# A minibinder against an archaeal cupin

An arginine on a strand of the target offers a binder both a positive charge and a long stem to pack against. It lies beside a hydrophobic patch on the Cupin 2 conserved barrel domain protein from Archaea.

Target sequence: MKIFDVIDEMKGMQPAEGTKSNLLYQADEFKIRRIGLSPRDEILPCRMASNVVFYVVAGSAEVSVDGVRNYLCEGKCLVTGPATLSMKSEEGATILGIQISKM

Starting minibinder, 83 residues: SNAREKLIAELEKLFKEIYDKEEELDKLIKEVKDEKKKEEFKKLLKELNDKVDSHFGKKEIDPNELKKIIEALKELIKEVKAN

Every structure and outcome here comes from computation, not measurement.

The binder's first helix runs past target Pro45 to that arginine, Arg47. Its second helix faces target Lys31, and the following loop sets binder Phe56 into the patch. Each step alters the parent sequence, meaning the best design so far, and only improvements are carried forward.

## The first helix

Q: What happens when binder Phe15, in the first helix, changes to Met?

A: The substitution is expected to enhance affinity greatly and enters the parent sequence. Methionine keeps the ring's contacts with target Pro45, Cys46 and Arg47, and adds Thr84. Elsewhere, binder Glu22 and Val52 engage target Arg47, and binder Asn49 meets target Ala49. A flexible side chain may let both helices settle closer.

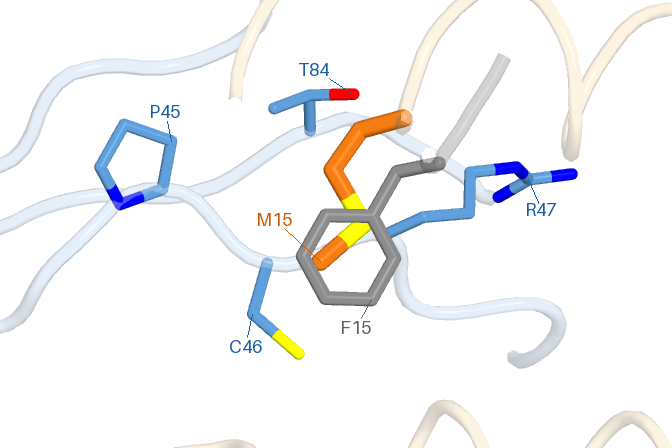
Phe15 to Met, with the old side chain gray, the new one orange, and target Pro45, Cys46, Arg47 and Thr84 blue. The close-ups each come from a single predicted structure, whose polar contacts are dashed; the text counts only contacts that most of the models share.

## The loop and its surroundings

Q: How does the binder fare with Asp53 to Asn in the second helix and Phe56 to Ile in the loop?

A: A large reduction in affinity is expected, and no reliable complex emerges. In the parent sequence, Asp53 pairs with target Lys31 and Arg33, while Phe56 nestles among target Ile35, Ile43, Met48 and their neighbours. Isoleucine may underfill that space, though either substitution could be responsible.

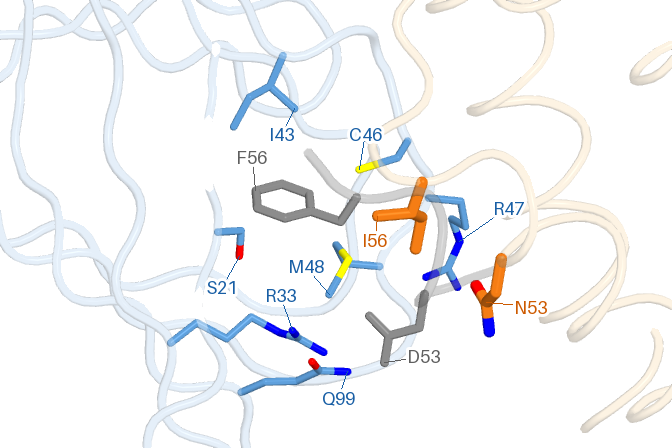
Phe56 to Ile and Asp53 to Asn, near target Arg33, Ile43 and Met48.

Q: What about binder His55 to Met, in the second helix?

A: Predicted affinity holds steady, so the parent sequence stays. Both side chains only graze target Cys46.

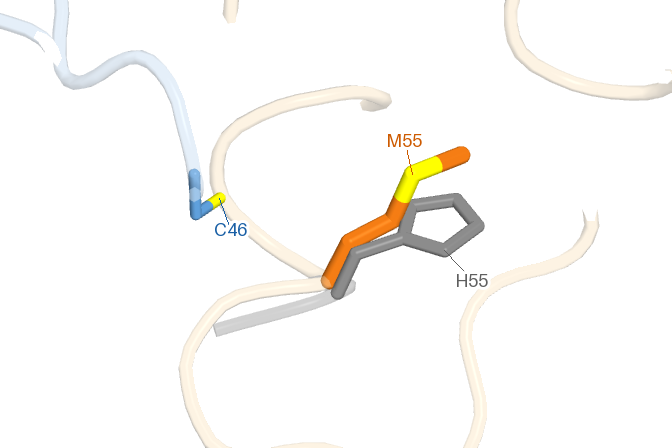
His55 to Met, beside target Cys46.

Q: What follows from Lys58 to Leu and Lys59 to Leu in the binder's loop?

A: Together they are expected to reduce affinity sharply, leaving the binder's placement uncertain. Lys58 has little target contact, but Lys59 rests against target Gly18 and shares a backbone hydrogen bond with it. Two leucines may disturb a loop suited to polar side chains.

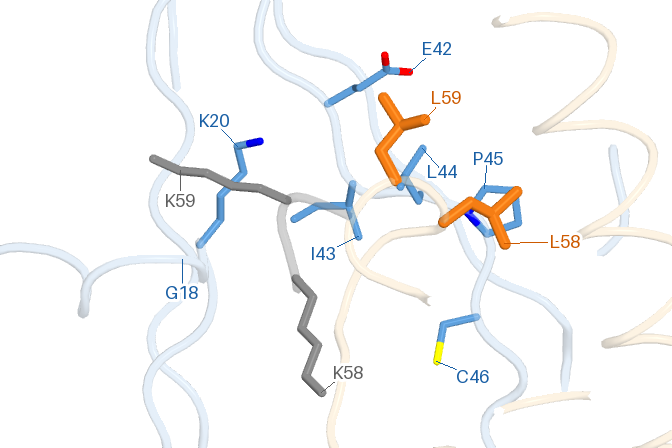
Lys58 to Leu and Lys59 to Leu, overlaid on the parent's pose near target Gly18, Lys20 and Leu44.

Q: And binder Gly57 to Glu with Lys59 to His?

A: Expected affinity falls steeply, with no dependable bound structure. The original residues hydrogen-bond through their backbones to target Gly18, Thr19 and Lys20. The pair may upset this close approach, but their effects cannot be separated.

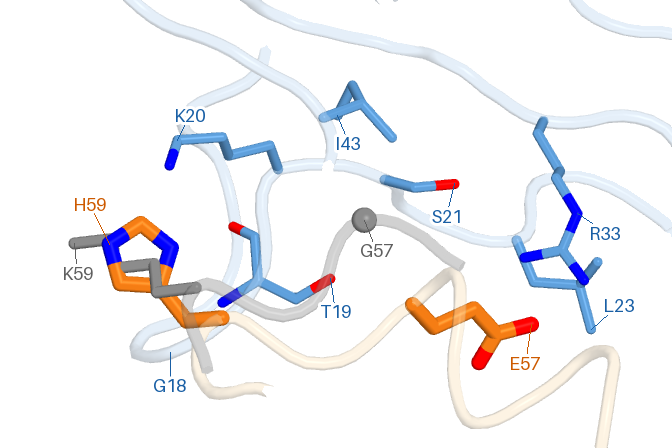
Gly57 to Glu and Lys59 to His, overlaid on the parent's pose near target Gly18, Thr19 and Lys20.

Q: What if the binder takes Met15 to Trp in the first helix and Glu60 to Tyr in the loop?

A: This step is expected to reduce affinity greatly, and the binder cannot be placed with confidence. Glu60 only brushes target Leu44, whereas Met15 fits against target Pro45 through Arg47. Crowding by the bulky tryptophan is plausible, though not shown separately.

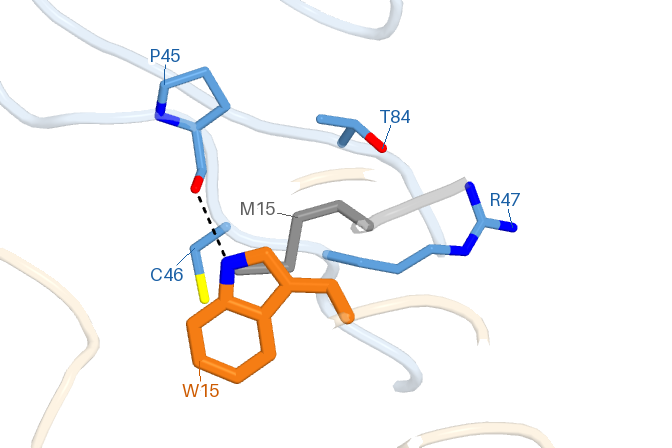
Met15 to Trp, with target Pro45, Cys46, Arg47 and Thr84.

Q: What does binder Gly57 to Asp do alone?

A: It is expected to reduce affinity. Aspartate keeps the backbone bond to target Lys20 and gains target Ser21 and Arg33, but loses the bond to Thr19. Meanwhile, binder Asp50 and Asp53 lose their salt bridges to target Lys31, and Asp53 also loses Arg33. The new acid may compete with existing ones.

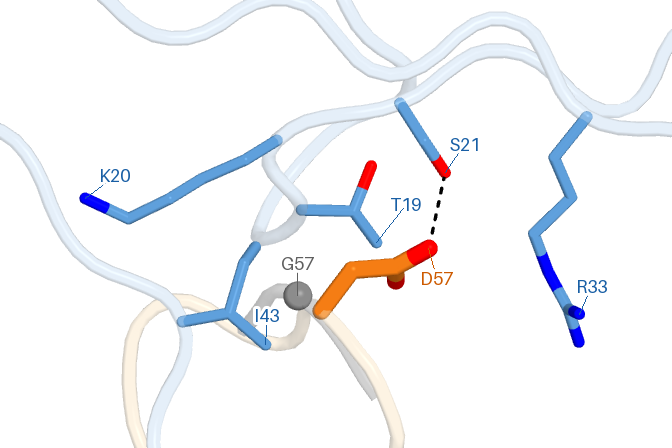
Gly57 to Asp, among target Thr19, Lys20, Ser21 and Arg33.

## The helices and the basic side chains opposite

Q: How do binder Glu22 to Asp, in the first helix, and Ile61 to Gly, in the loop, fare together?

A: Affinity is expected to drop considerably. The shorter acid still pairs with target Arg47 and adds Lys102, but glycine gives up nearly all of isoleucine's packing against target Leu44. That loss, perhaps with a looser loop, seems the likelier cause, although neither substitution is isolated.

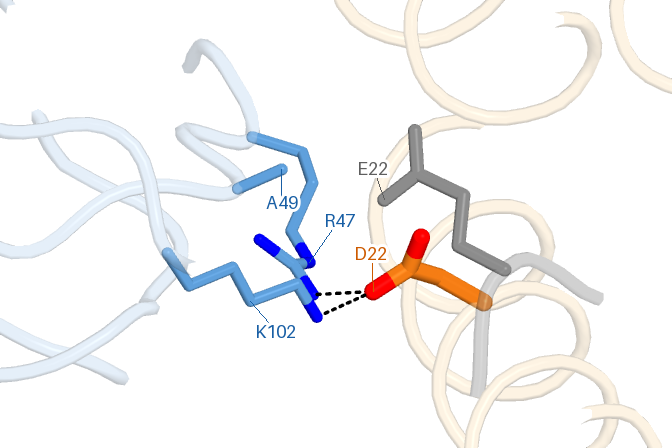
Glu22 to Asp, near target Arg47, Ala49 and Lys102.

Q: What comes of binder Asn49 to His, in the second helix?

A: Histidine is expected to reduce affinity severely. It still touches target Ala49, but the salt bridge between binder Glu22 and target Arg47 disappears. The rigid ring may shift how the helices sit, though the contacts only partly explain so large a loss.

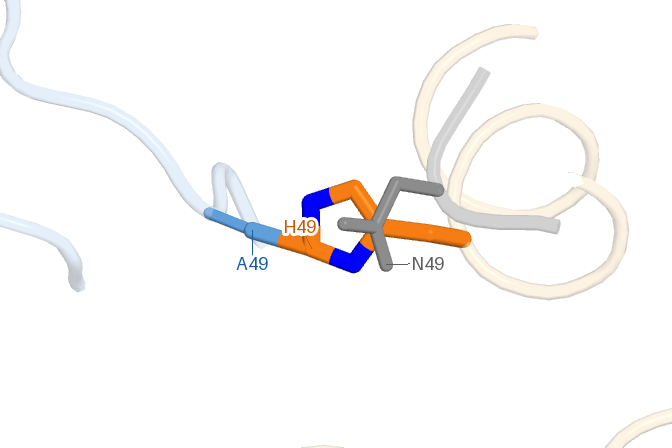
Asn49 to His, beside target Ala49.

Q: What about Asn49 to Glu with Asp53 to Glu, on that same binder helix?

A: The pair is expected to enhance affinity, and both join the parent sequence. Glu49 stays against target Ala49 and adds a salt bridge to target Lys102. Glu53 retains aspartate's partners, target Lys31, Arg33, Met48 and Gln99. Long acidic side chains appear to suit this basic surface, but neither earns the credit alone.

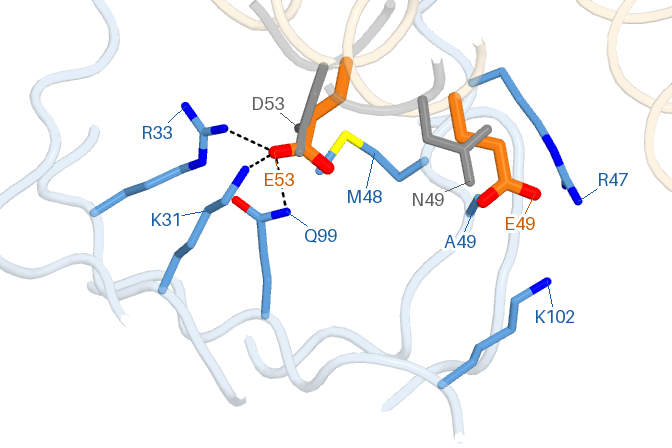
Asn49 to Glu and Asp53 to Glu, facing target Lys31, Arg33, Ala49 and Lys102.

Q: What is the effect of binder Tyr19 to Gly, in the first helix?

A: Enhanced affinity is expected, and Gly19 is carried forward. Tyrosine's packing against target Arg47 is mostly lost, while binder Glu23 gains a salt bridge to that arginine. Glycine usually destabilizes a helix, but removing the ring may clear the way for a more useful charge pair.

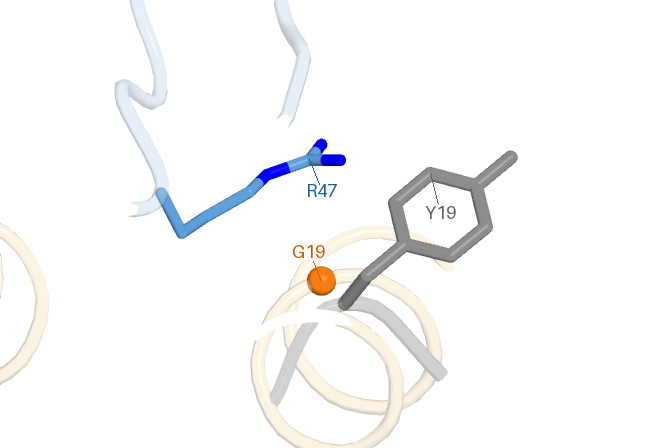
Tyr19 to Gly, beside target Arg47.

Q: And binder Asp26 to Val, farther along the helix?

A: No real change in affinity is expected, and Asp26 stays. Valine loses the salt bridge to target Lys102, which may be dispensable because binder Glu49 also pairs with that lysine.

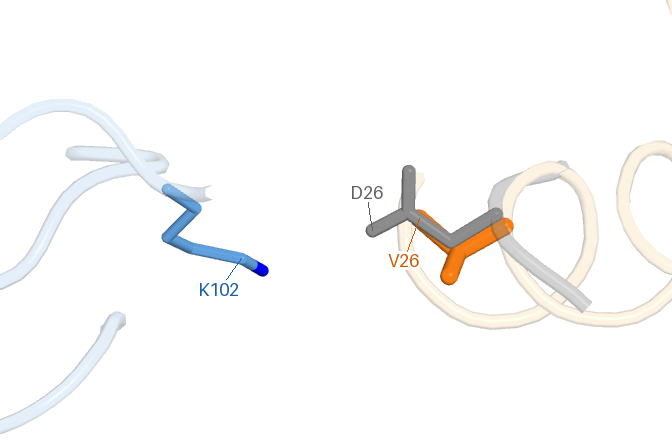
Asp26 to Val, near target Lys102.

Q: How does the binder respond to Met15 to Tyr with Glu53 to Leu, one on each helix?

A: These substitutions are expected to reduce affinity greatly. Tyrosine keeps methionine's partners and hydrogen-bonds to the backbone of target Pro45, but binder Ile18 loses target Arg47. Leucine packs against target Arg33, Met48 and Gln99 without glutamate's salt bridges or hydrogen bond, while binder Asp50 picks up target Lys31. Aromatic bulk, lost polar pairing or both could be to blame.

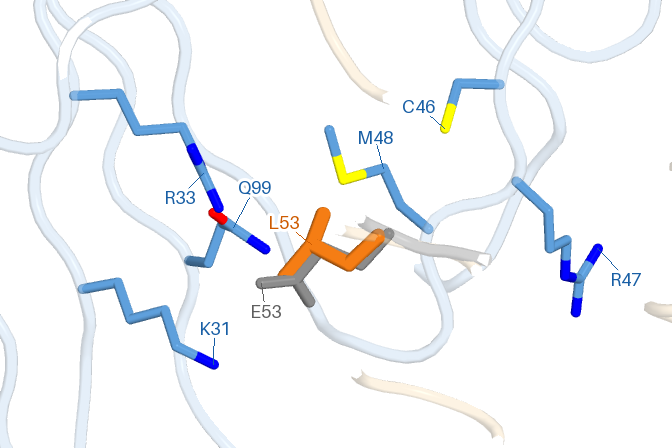
Glu53 to Leu, among target Lys31, Arg33, Met48 and Gln99.

## Around target Leu44 and Pro45

Q: What do binder Ile8 to Val, in the first helix, and Lys58 to Ala, in the loop, do?

A: They leave expected affinity about level and are not kept. Valine loses target Leu44 but holds Pro45. Alanine, like lysine, merely skims the target.

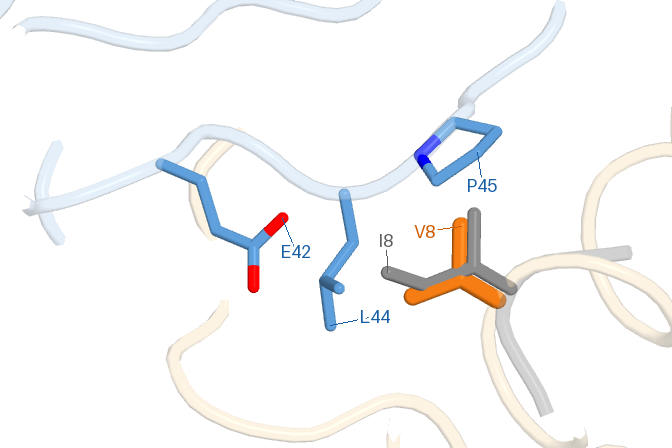
Ile8 to Val, near target Glu42, Leu44 and Pro45.

Q: What about binder Ile8 to Trp, with Val52 to Ile in the second helix?

A: Affinity is predicted to be much the same, so the parent sequence stands. Tryptophan adds target Glu42, Ser86 and Lys88 to the existing contacts, and Ile52 meets target Arg47 as valine does. Touching more of the target need not improve a design.

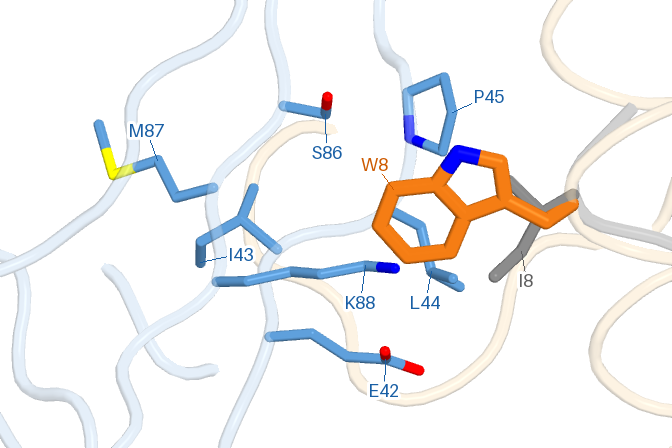
Ile8 to Trp, with target Glu42, Leu44, Pro45, Ser86 and Lys88.

Q: How does Ile61 to Val fare in the binder's loop?

A: It is expected to preserve affinity and is not adopted. Valine still lies against target Leu44, consistent with the idea that a branched hydrophobic side chain suffices here.

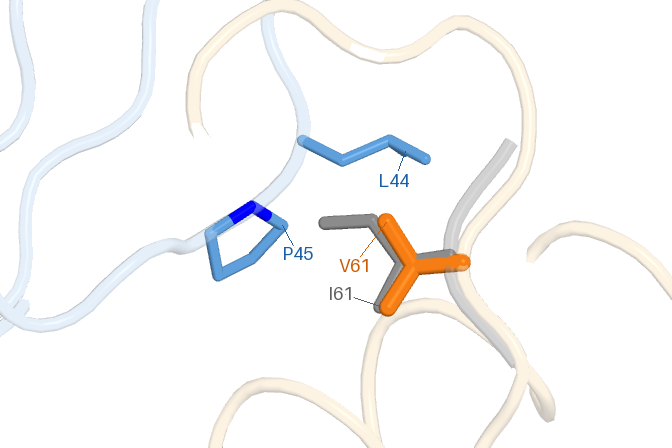
Ile61 to Val, beside target Leu44 and Pro45.

## From the second helix into the loop

Q: What happens with binder Asp50 to Ala, in the second helix?

A: Expected affinity hardly moves, and Asp50 remains. Its faint contact with target Lys31 vanishes. Binder Glu53 exchanges its salt bridges for a hydrogen bond to the backbone of target Ala49, and binder Phe56 gains target Phe54, so losses and gains may balance.

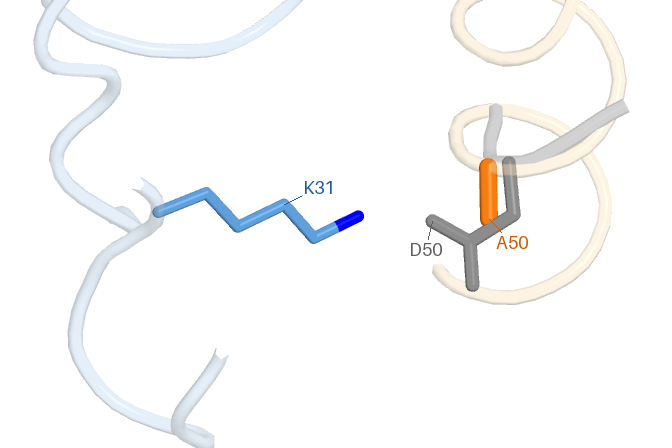
Asp50 to Ala, near target Lys31.

Q: What does binder Gly57 to Asp do in the present parent sequence?

A: This time affinity is expected to stay about the same, and glycine is retained. Aspartate again engages target Ser21 and Arg33 as binder position 53 loses its salt bridges. Now Glu53 hydrogen-bonds to target Ser50 as well as Ala49, and binder Phe56 gains target Phe54, although binder Met15 loses target Thr84. A substitution's cost seems to depend on the surrounding sequence.

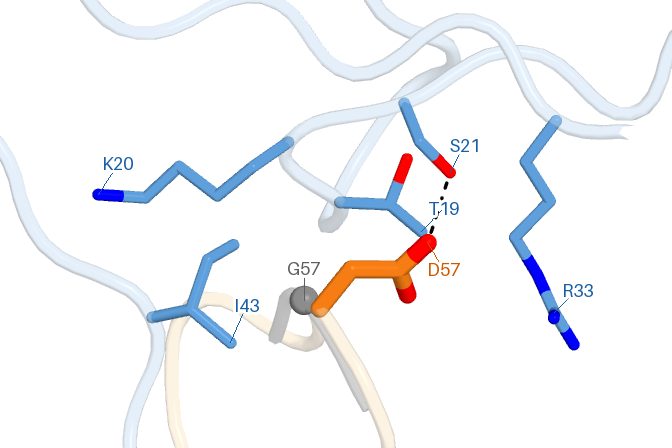
Gly57 to Asp, with target Lys20, Ser21 and Arg33.

Q: And Lys58 to Gln, next along the binder's loop?

A: The predicted effect on affinity is neutral, so lysine stays. Both residues make only glancing contact with target Gly18, Thr19 and Leu44.

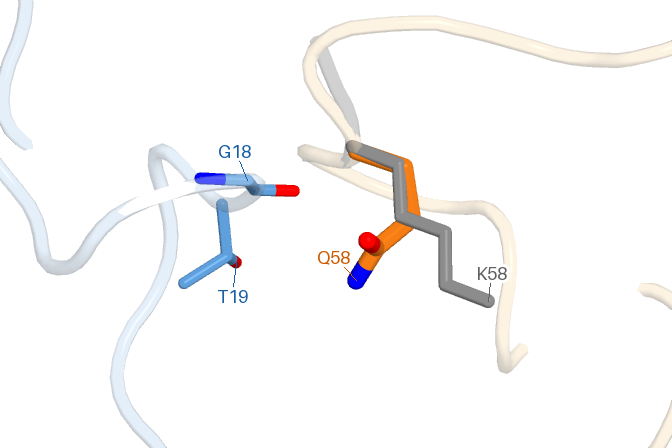
Lys58 to Gln, near target Gly18 and Thr19.

## The whole interface

The best design of the series carries Phe15 to Met, Tyr19 to Gly, Asn49 to Glu and Asp53 to Glu. Together they are expected to enhance affinity greatly over the start, and the interface is modelled with confidence.

Its sequence: SNAREKLIAELEKLMKEIGDKEEELDKLIKEVKDEKKKEEFKKLLKELEDKVESHFGKKEIDPNELKKIIEALKELIKEVKAN

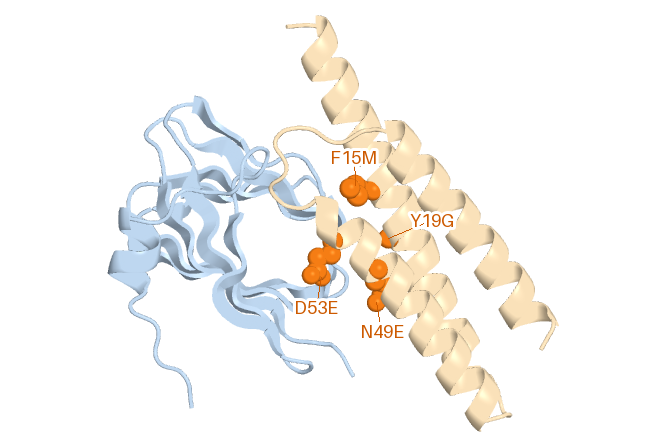
The final complex, with the target pale blue, the binder pale orange and side chains that differ from the start as orange spheres.

The predictions favor a hydrophobic centre bordered by acids. At binder position 15, flexible methionine outranks phenylalanine against target Pro45 through Arg47. Binder Phe56 fills the patch around target Ile43 and Met48, isoleucine or valine at binder position 61 covers target Leu44, and the backbones of binder Gly57 and Lys59 hold the target's loop.

Around that centre, binder Glu22 and Glu23 pair with target Arg47, apparently helped by a small residue at binder position 19. Binder Glu49 and Glu53 meet target Lys102, Lys31 and Arg33. Binder positions 8, 26, 50, 52 and 55 tolerate the substitutions tried, as 58 does alanine or glutamine.

The predictions argue against histidine at binder position 49 and show no benefit from an acid at 57. On the evidence of paired substitutions only, they also disfavor larger aromatics at 15, an uncharged residue at 53, isoleucine at 56, replacing Lys59, and glycine at 61.